# Nanobody design against Penicillium PhzF

The target is the phenazine biosynthesis protein PhzF from Penicillium.

Target sequence: MKEAKVHVLRVSPPSPEGEDTIAVMLNAKDMPNQEMREVALRQGHMSGFVFPTPVGFEFCHYEIRFWTPQCELVRCSHVMIGTVWLLSKLGVTLQDNLRILTKCGLMDARSTKAVVNTDSTKGATWDI

Starting nanobody, numbered sequentially along the chain: QVQLQESGGGLVQPGGSLRLSCAASGDTSGLYLMGWYRQSPGKQRELVATIFLSGNTNHVYSVKGRFTISRENAKNAWYLQMNSLKPEDTGVYYCHAFDDDRRHSWGQGTQVTVSS

The two are predicted to dock like this:
């Protein structure tokens, strides 16, 4: 049975739609679309799902999928910022520069100083 | 459920050009990442170039400036324009697609041979 831990973060500033809270699952390996949708719906927030890279994409460190409670998005800067911050905070990655596969393209992430304002989090500036 | 068919391979002299085509059929609605890989004799299959549904592209260093991946709007087809071909570009070229259920699809391969 797959371990499912969801991290809830607040990322500042809020999105143009006023949303500042995101959910992140760092271990989504083999998670189908329906399960990702159900997680986002249950959380009620923009949600990120981190996968290991697909076979043949070893030049990337991670794949990230983005969902709202209503639909999948091809990109979401708030979720990206929070996810990269969380990976660094938890020591999951030791690399200063991350290359991430998303549905809209490859994205480079570098650690910079940023504010991720949740009860339990700090963030990094996303330089992309 | 996606079937891929390559075309356009062949024999060419160094400095020449080829254009590979990949046609996709079946349930293509979830494809968001398409690409080309190649396999030289005795080596593992390696990425050459990718194109996303968004239009974003990526080319490996060894082919930058010489190869260009592209996609035709409204068609389930993508292409690899190969210019200034070198003997080290010789190999079997495979088209590849990746969908939103994380399924890979591969073509059967087309031979590209660059020799004088």
């Amino acid at each position: 049975m797959k371990e499912a831990k969801v991290h809830v973060l607040r990322v500042s500033p809020p999105s143009p739609e006023g949303e500042d809270t995101i959910a992140v699952m760092l271990n989504a390996k083999d998670m189908p679309n329906q399960e990702m949708r159900e997680v986002a719906l249950r959380q009620g927030h923009m949600s990120g799902f981190v996968f290991p890279t697909p076979v043949g994409f070893e030049f990337c460190h991670y794949e990230i999928r983005f969902w709202t409670p209503q639909c999948e998005l091809v990109r979401c800067s708030h979720v990206m910022i929070g996810t990269v911050w969380l990976l660094s905070k938890l020591g999951v990655t030791l690399q200063d520069n991350l290359r991430i596969l998303t549905k809209c393209g490859l994205m480079d992430a570098r650690s910079t100083k940023a504010v991720v304002n949740t009860d339990s989090t700090k963030g990094a500036t996303w330089d992309i | 459920q996606v079937q891929l068919q390559e075309s356009g391979g062949g024999l060419v002299q160094p400095g020449g050009s080829l254009r590979l085509s990949c046609a996709a059929s079946g349930d293509t609605s979830g494809l968001y990442l398409m690409g080309w890989y190649r396999q030289s004799p005795g080596k593992q299959r390696e990425l050459v170039a990718t194109i996303f549904l968004s239009g974003n592209t990526n080319h490996v260093y060894s082919v930058k400036g010489r190869f260009t991946i592209s996609r035709e709007n409204a068609k389930n087809a993508w292409y690899l324009q190969m210019n200034s071909l070198k003997p080290e570009d010789t190999g079997v070229y495979y088209c590849h697609a990746f969908d939103d259920d994380r399924r890979h699809s591969w073509g059967q391969g087309t031979q590209v041979t660059v020799s004088s």

All structures and outcomes here are computed predictions that no experiment has tested.

## Round 1: Ser54Arg+Arg102Gly

Binding to the target under Ser54Arg+Arg102Gly is predicted to be severely impaired. In the starting binder, Ser54 of CDR2 hydrogen-bonds to the backbone of target Cys104. Arg102 of CDR3 lies against target Phe51, hydrogen-bonds to the Pro52 backbone and forms a salt bridge with Glu63. Glycine has no side chain to do this work, but the variant cannot be placed reliably, and either change could contribute.

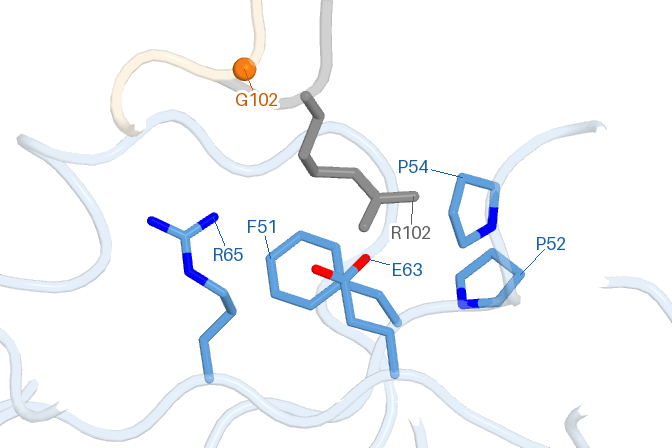
Arg102Gly near target Phe51, Pro52, Glu63 and Arg65, with the old side chain gray, the new orange and the target's residues blue. In every panel, a dashed line is a polar contact in that particular model; the discussion ignores those that don't recur across predictions.

## Round 2: Arg102Glu

With Arg102Glu alone, predicted affinity falls sharply. No dependable binding arrangement emerges. The likely reason is that glutamate is shorter than arginine and brings a negative charge toward target Glu63, turning an attraction into a repulsion.

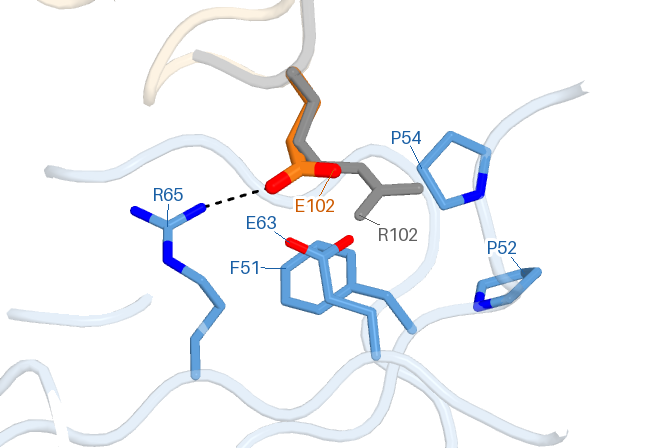
Arg102Glu with target Phe51, Pro52, Glu63 and Arg65.

## Round 3: Leu33Gly+Asp100Gly

Against the working design, still the starting sequence, Leu33Gly+Asp100Gly loses heavily on predicted affinity. Binder Leu33 in CDR1 rests on target Phe57, while Asp100 in CDR3 uses its backbone to hydrogen-bond with target Asn33 and Arg65. The variant's placement is uncertain. The glycines may both remove a hydrophobic contact and loosen the loops.

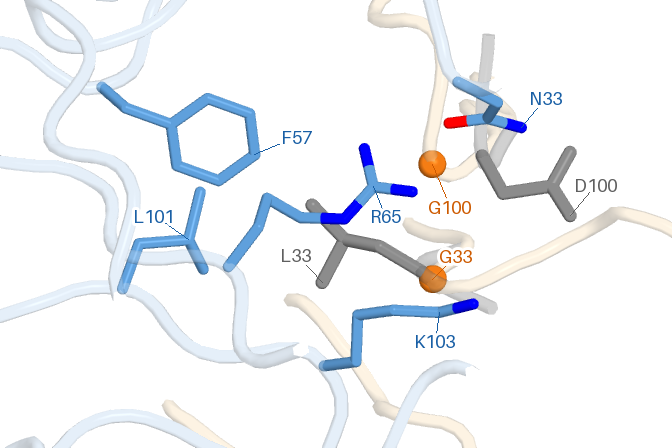
Leu33Gly+Asp100Gly laid onto the earlier design's pose, with target Asn33, Phe57 and Arg65.

## Round 4: Tyr32Gly+Leu33Ile

The Tyr32Gly+Leu33Ile binder is expected to underperform the working design. Binder Tyr32 in CDR1 hydrogen-bonds to target Glu63 and leans on Lys103, and glycine gives up the side chain responsible. Isoleucine stays hydrophobic, though its branching may fit target Phe57 differently. Without a trustworthy modelled complex, neither explanation can be checked.

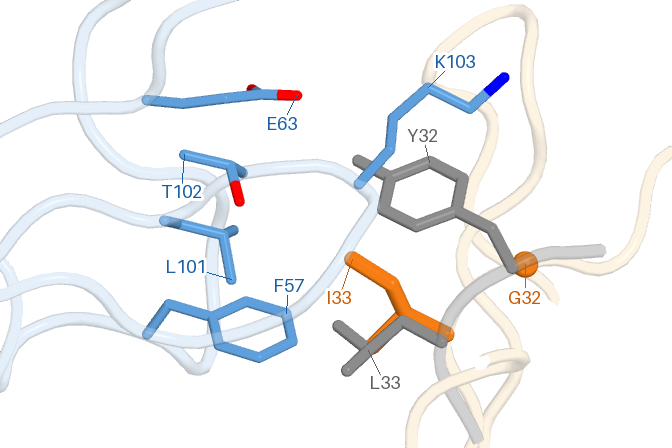
Tyr32Gly+Leu33Ile with target Phe57, Glu63 and Lys103.

## Round 5: Asn56Ser+Arg102Val

Modelled binding under Asn56Ser+Arg102Val is badly impaired. Binder Asn56 in CDR2 hydrogen-bonds to the backbone of target Cys104, which the shorter serine may not reach. Valine lacks the length and charge that let binder Arg102 engage target Phe51 and Glu63. The variant finds no convincing position, and the cost of Asn56Ser itself is unknown.

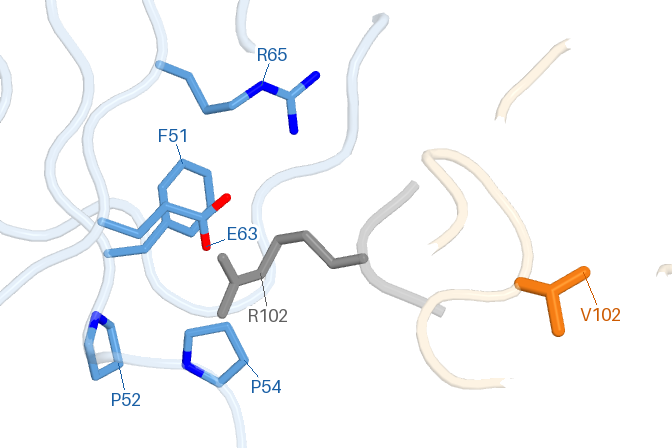
Arg102Val laid onto the earlier design's pose, with target Phe51, Pro52 and Glu63.

## Round 6: His104Phe

With His104Phe, affinity will probably stay put, according to the prediction. Binder His104 in CDR3 only grazes target Pro54 and Val55, whereas phenylalanine settles against both and reaches Phe57. The contacts do not explain why this fuller packing brings no gain. The change is not kept.

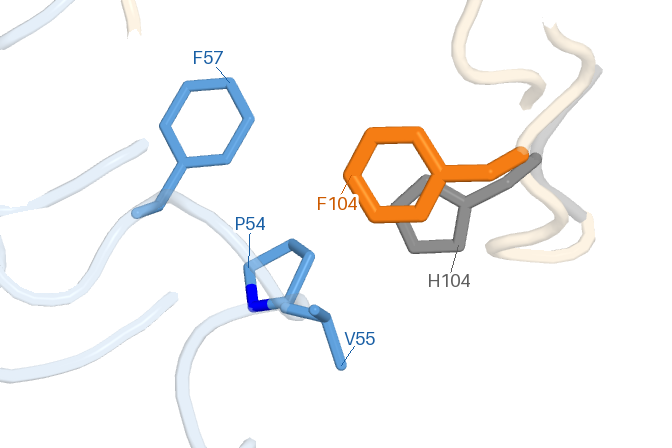
His104Phe with target Pro54, Val55 and Phe57.

## Round 7: Leu33Pro+Asp101Ala

The Leu33Pro+Asp101Ala variant loses to the working design on computed affinity. Its position on the target is unresolved. Proline restricts the backbone and may disturb CDR1 where binder Leu33 meets target Phe57. In CDR3, alanine has no side-chain group to continue the hydrogen bond from binder Asp101 to target Asn33. Either could matter.

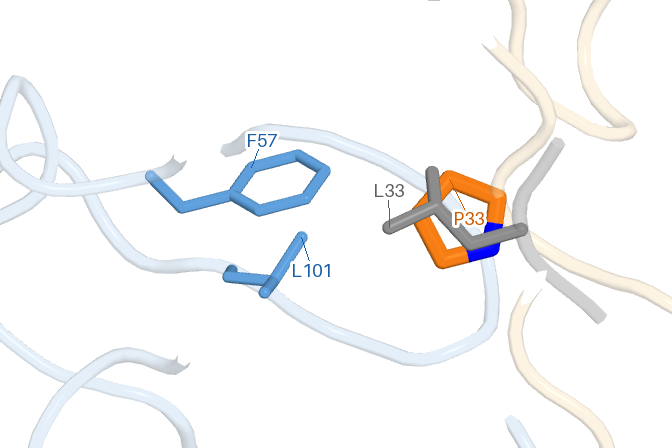
Leu33Pro with target Phe57 and Leu101.

## Round 8: Tyr32Phe

The Tyr32Phe binder is predicted to perform like the working design. Removing the hydroxyl ends the hydrogen bond to target Glu63, while the ring stays against target Lys103. This suggests that the ring is the more valuable part of the side chain. Tyrosine stays in place.

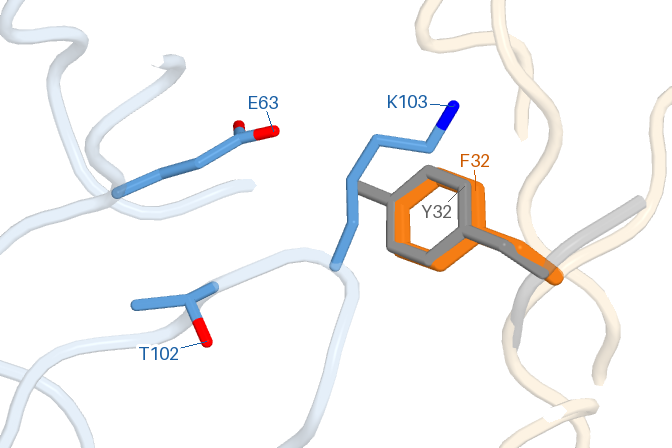
Tyr32Phe with target Glu63, Thr102 and Lys103.

## Round 9: Ser54Glu

Predicted binding under Ser54Glu is preserved. Glutamate still touches target Cys104 but lacks serine's hydrogen bond to its backbone. That bond appears dispensable, and the position has room for a longer, charged side chain. The working design is unchanged.

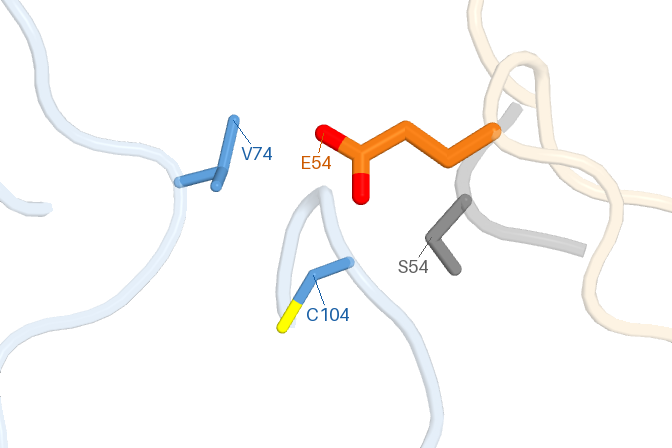
Ser54Glu with target Val74 and Cys104.

## Round 10: Tyr32Gln

With Tyr32Gln, affinity is expected to drop steeply. Glutamine could in principle hydrogen-bond to target Glu63, yet the variant has no reliable placement. Together with the tolerated phenylalanine, this suggests that binder position 32 needs a broad aromatic face against target Lys103 more than a polar tip.

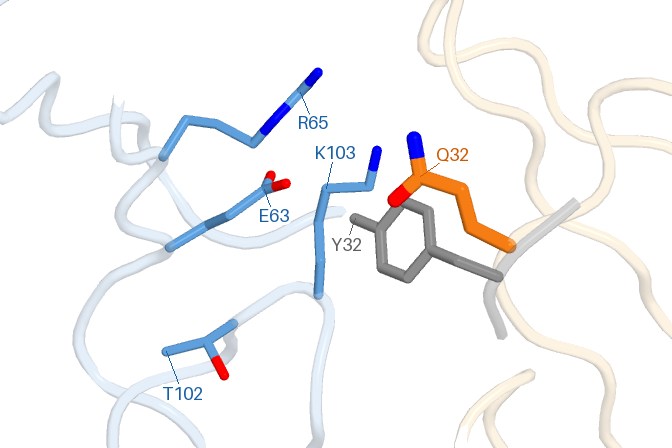
Tyr32Gln with target Glu63, Thr102 and Lys103.

## Round 11: Leu33Trp+Asp100Arg

Against the working design, Leu33Trp+Asp100Arg loses by a wide margin on predicted affinity. No credible complex forms in the prediction. Tryptophan may be too bulky where binder Leu33 meets target Phe57. Arginine would remove the like-charge pairing of binder Asp100 with target Glu72, but it brings positive charge near target Arg65. The two effects cannot be separated.

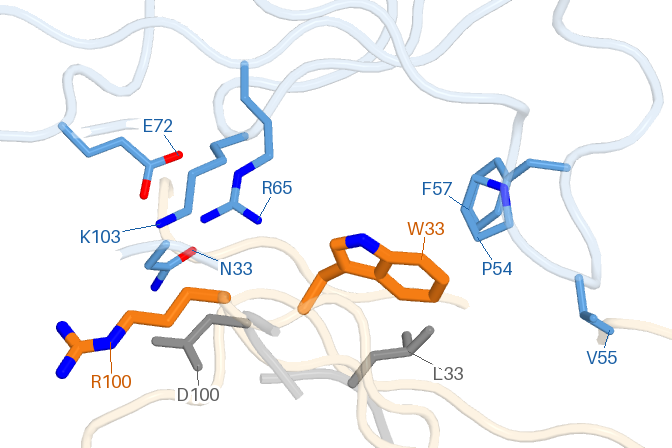
Leu33Trp+Asp100Arg with target Asn33, Phe57, Arg65 and Glu72.

## Round 12: Asn58Tyr

The Asn58Tyr binder is predicted to far outperform the working design. Binder Asn58 in CDR2 touches only target Leu106, while tyrosine spans both Leu106 and Phe59. A large ring plausibly covers this hydrophobic patch better than a small polar amide.

The nearby framework adjusts too. Binder Tyr37 leaves target Gly56 and hydrogen-bonds to the Val55 backbone instead, and binder Leu47 moves from target Phe59 to Gly56 and Phe57. Asn58Tyr is carried forward.

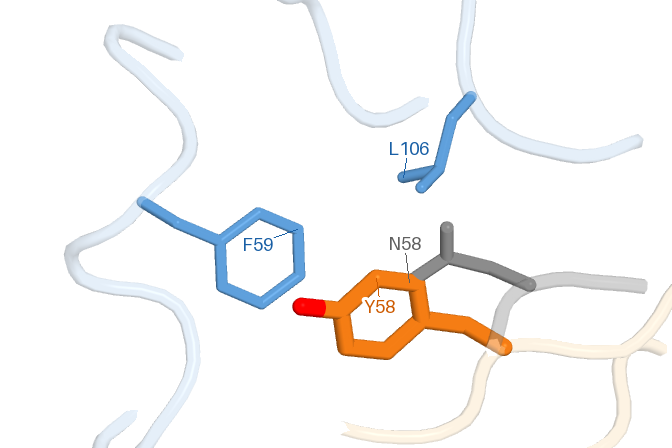
Asn58Tyr with target Phe59 and Leu106.

## Round 13: Tyr32Trp+Leu53Lys

Modelled binding under Tyr32Trp+Leu53Lys is improved. Tryptophan gives up tyrosine's hydrogen bond but spreads across target Glu63, Leu101, Thr102 and Lys103. In CDR2, binder Leu53 only brushes target Lys103, and its lysine replacement makes no lasting contact. The wider ring is the more visible explanation, although neither change is tested alone. Both join the working design.

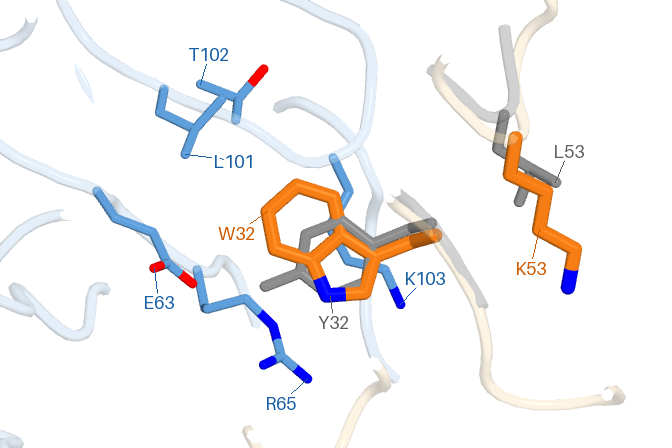
Tyr32Trp+Leu53Lys with target Glu63, Leu101, Thr102 and Lys103.

## Round 14: Trp32Tyr+Tyr58Asn

With Trp32Tyr+Tyr58Asn, computed affinity decreases greatly. Binder Tyr32 recovers its hydrogen bond to target Glu63 but loses Leu101 and Thr102, and binder Asn58 no longer reaches target Phe59. Framework contacts with target Val55, Gly56 and Phe57 also recede. Binder Asp100 and Asp101 gain hydrogen bonds to target Asn33, which apparently do not make up for the lost packing. Neither reversal is kept.

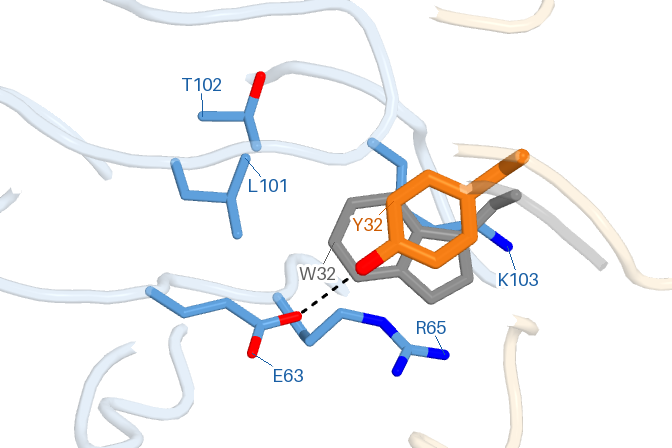
Trp32Tyr with target Glu63, Leu101, Thr102 and Lys103.

## Round 15: Trp32Phe+Lys53Glu

The Trp32Phe+Lys53Glu variant loses to the working design on predicted affinity. Of tryptophan's partners on the target, phenylalanine retains only Lys103. Binder Glu53 makes just glancing contact with that lysine, despite their opposite charges. Reduced aromatic coverage is a reasonable explanation, though the charge reversal may contribute.

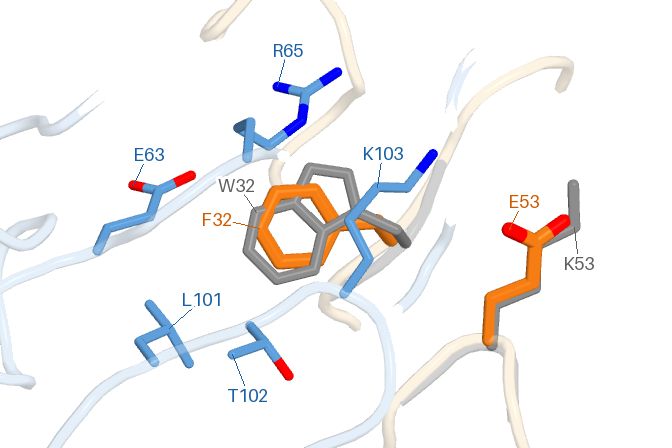
Trp32Phe+Lys53Glu with target Glu63, Leu101, Thr102 and Lys103.

## Round 16: Phe98Val+Asp101Asn

The Phe98Val+Asp101Asn binder is expected to fall far short of the working design. Binder Phe98 in CDR3 lies against target Pro54, a typical pairing of an aromatic ring with proline, and valine loses that contact. Binder Asn101 keeps aspartate's hydrogen bond to the backbone of target Asn33, but shifts its packing from Pro32 to Asn33. Binder Tyr37 also stops resting on target Val55. The missing ring may be the main cost, though the lost charge could count too.

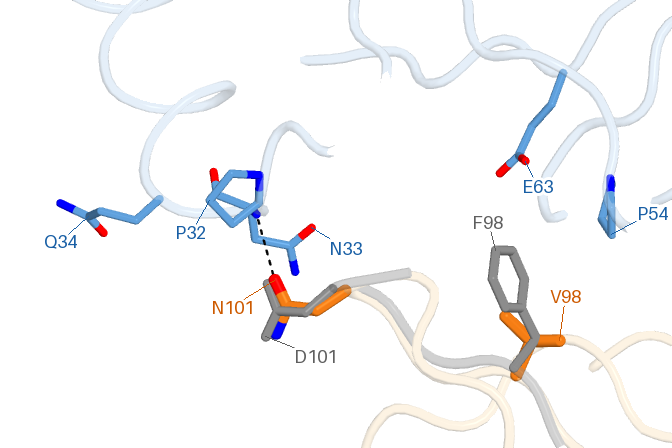
Phe98Val+Asp101Asn with target Pro32, Asn33 and Pro54.

## Round 17: Ser54Val+Phe98Tyr

Predicted binding under Ser54Val+Phe98Tyr is improved. Binder Tyr98 stays on target Pro54 and now also contacts and hydrogen-bonds to Glu63, a carboxylate well suited to a hydroxyl donor. Binder Val54 stays against target Cys104 without serine's hydrogen bond, which already looked dispensable in round 9. The gain could come from the hydroxyl, from valine's nonpolar surface, or both. Both changes are carried forward.

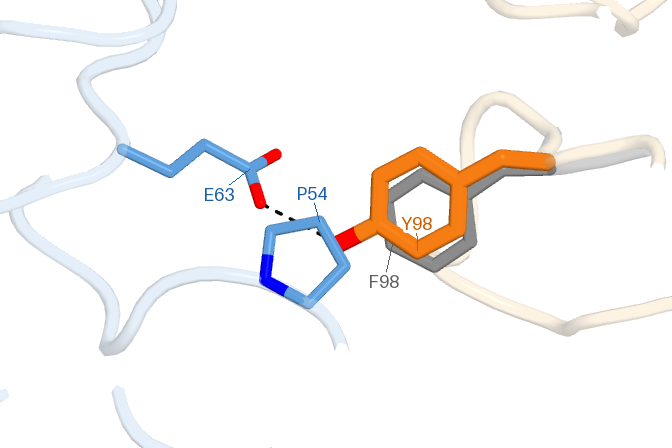
Phe98Tyr with target Pro54 and Glu63.

## Round 18: Trp32Tyr+Arg102Met

With Trp32Tyr+Arg102Met, affinity is predicted to decrease sharply. Binder position 32 again trades broad packing for a hydrogen bond to target Glu63. Methionine preserves the contact with target Phe51, by now the only steady one made by binder Arg102, but removes the positive charge. Binder Leu47 also loses target Gly56, and binder Asp101 loses its bond to the backbone of target Asn33. The smaller ring and the missing charge may both matter. Neither change is kept.

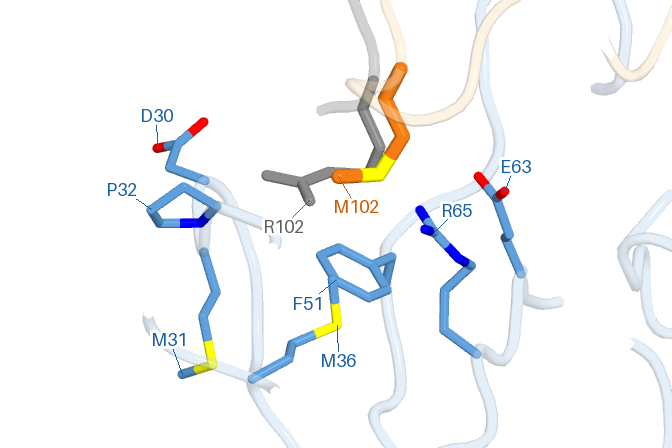
Arg102Met with target Phe51, Glu63 and Arg65.

## The final design

The best design is the one from round 17, carrying Tyr32Trp+Leu53Lys+Ser54Val+Asn58Tyr+Phe98Tyr. It is predicted to bind far better than the starting nanobody, and its interface is modelled with confidence.

Final sequence: QVQLQESGGGLVQPGGSLRLSCAASGDTSGLWLMGWYRQSPGKQRELVATIFKVGNTYHVYSVKGRFTISRENAKNAWYLQMNSLKPEDTGVYYCHAYDDDRRHSWGQGTQVTVSS

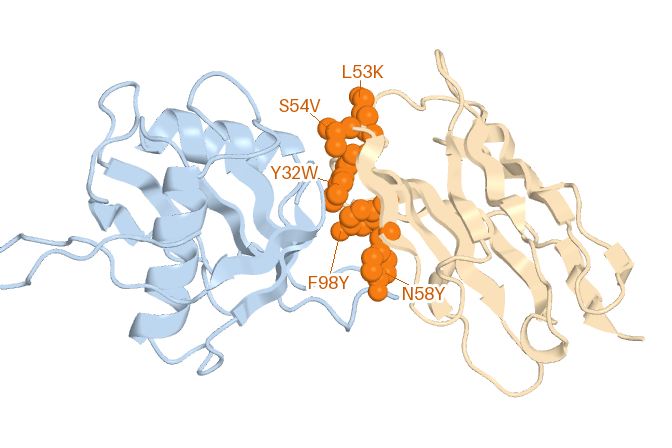
The final complex, with the target pale blue, the binder pale orange and the side chains that differ from the start as orange spheres.

## What this target wants from a binder

The predictions favor broad aromatic coverage. The clearest case is tyrosine at binder position 58, spanning target Phe59 and Leu106. Position 32 favors an aromatic ring, apparently best a tryptophan reaching from target Glu63 to Leu101, Thr102 and Lys103. At position 98, the favored design has a tyrosine that rests on target Pro54 and hydrogen-bonds to Glu63. The support for Trp32 and Tyr98 comes from paired changes.

Around these rings, binder Leu33, Leu47 and Thr50 meet target Phe57, and binder Phe52 covers target Leu101, Gly105 and Leu106. Binder Tyr37 and Asn56 hydrogen-bond to the target backbone at Val55 and Cys104. Of these, only Leu33 and Asn56 are varied, always alongside another change and always with a predicted loss.

In CDR3, the predictions favor keeping Arg102 against target Phe51. Every variant replacing it fares much worse, although only glutamate is tested alone, and its initial salt bridge is absent from the final model. Binder Asp100, which ends up in salt bridges with target Arg65 and Lys103, and Asp101, bonded to the backbone of target Asn33, are also sensibly left in place. Binder positions 54 and 104 look more tolerant, and Lys53 makes no steady contact.

The predictions argue against removing the rings at binder positions 32, 58 and 98, against negative charge at 102, and against trading broad packing for a hydrogen bond.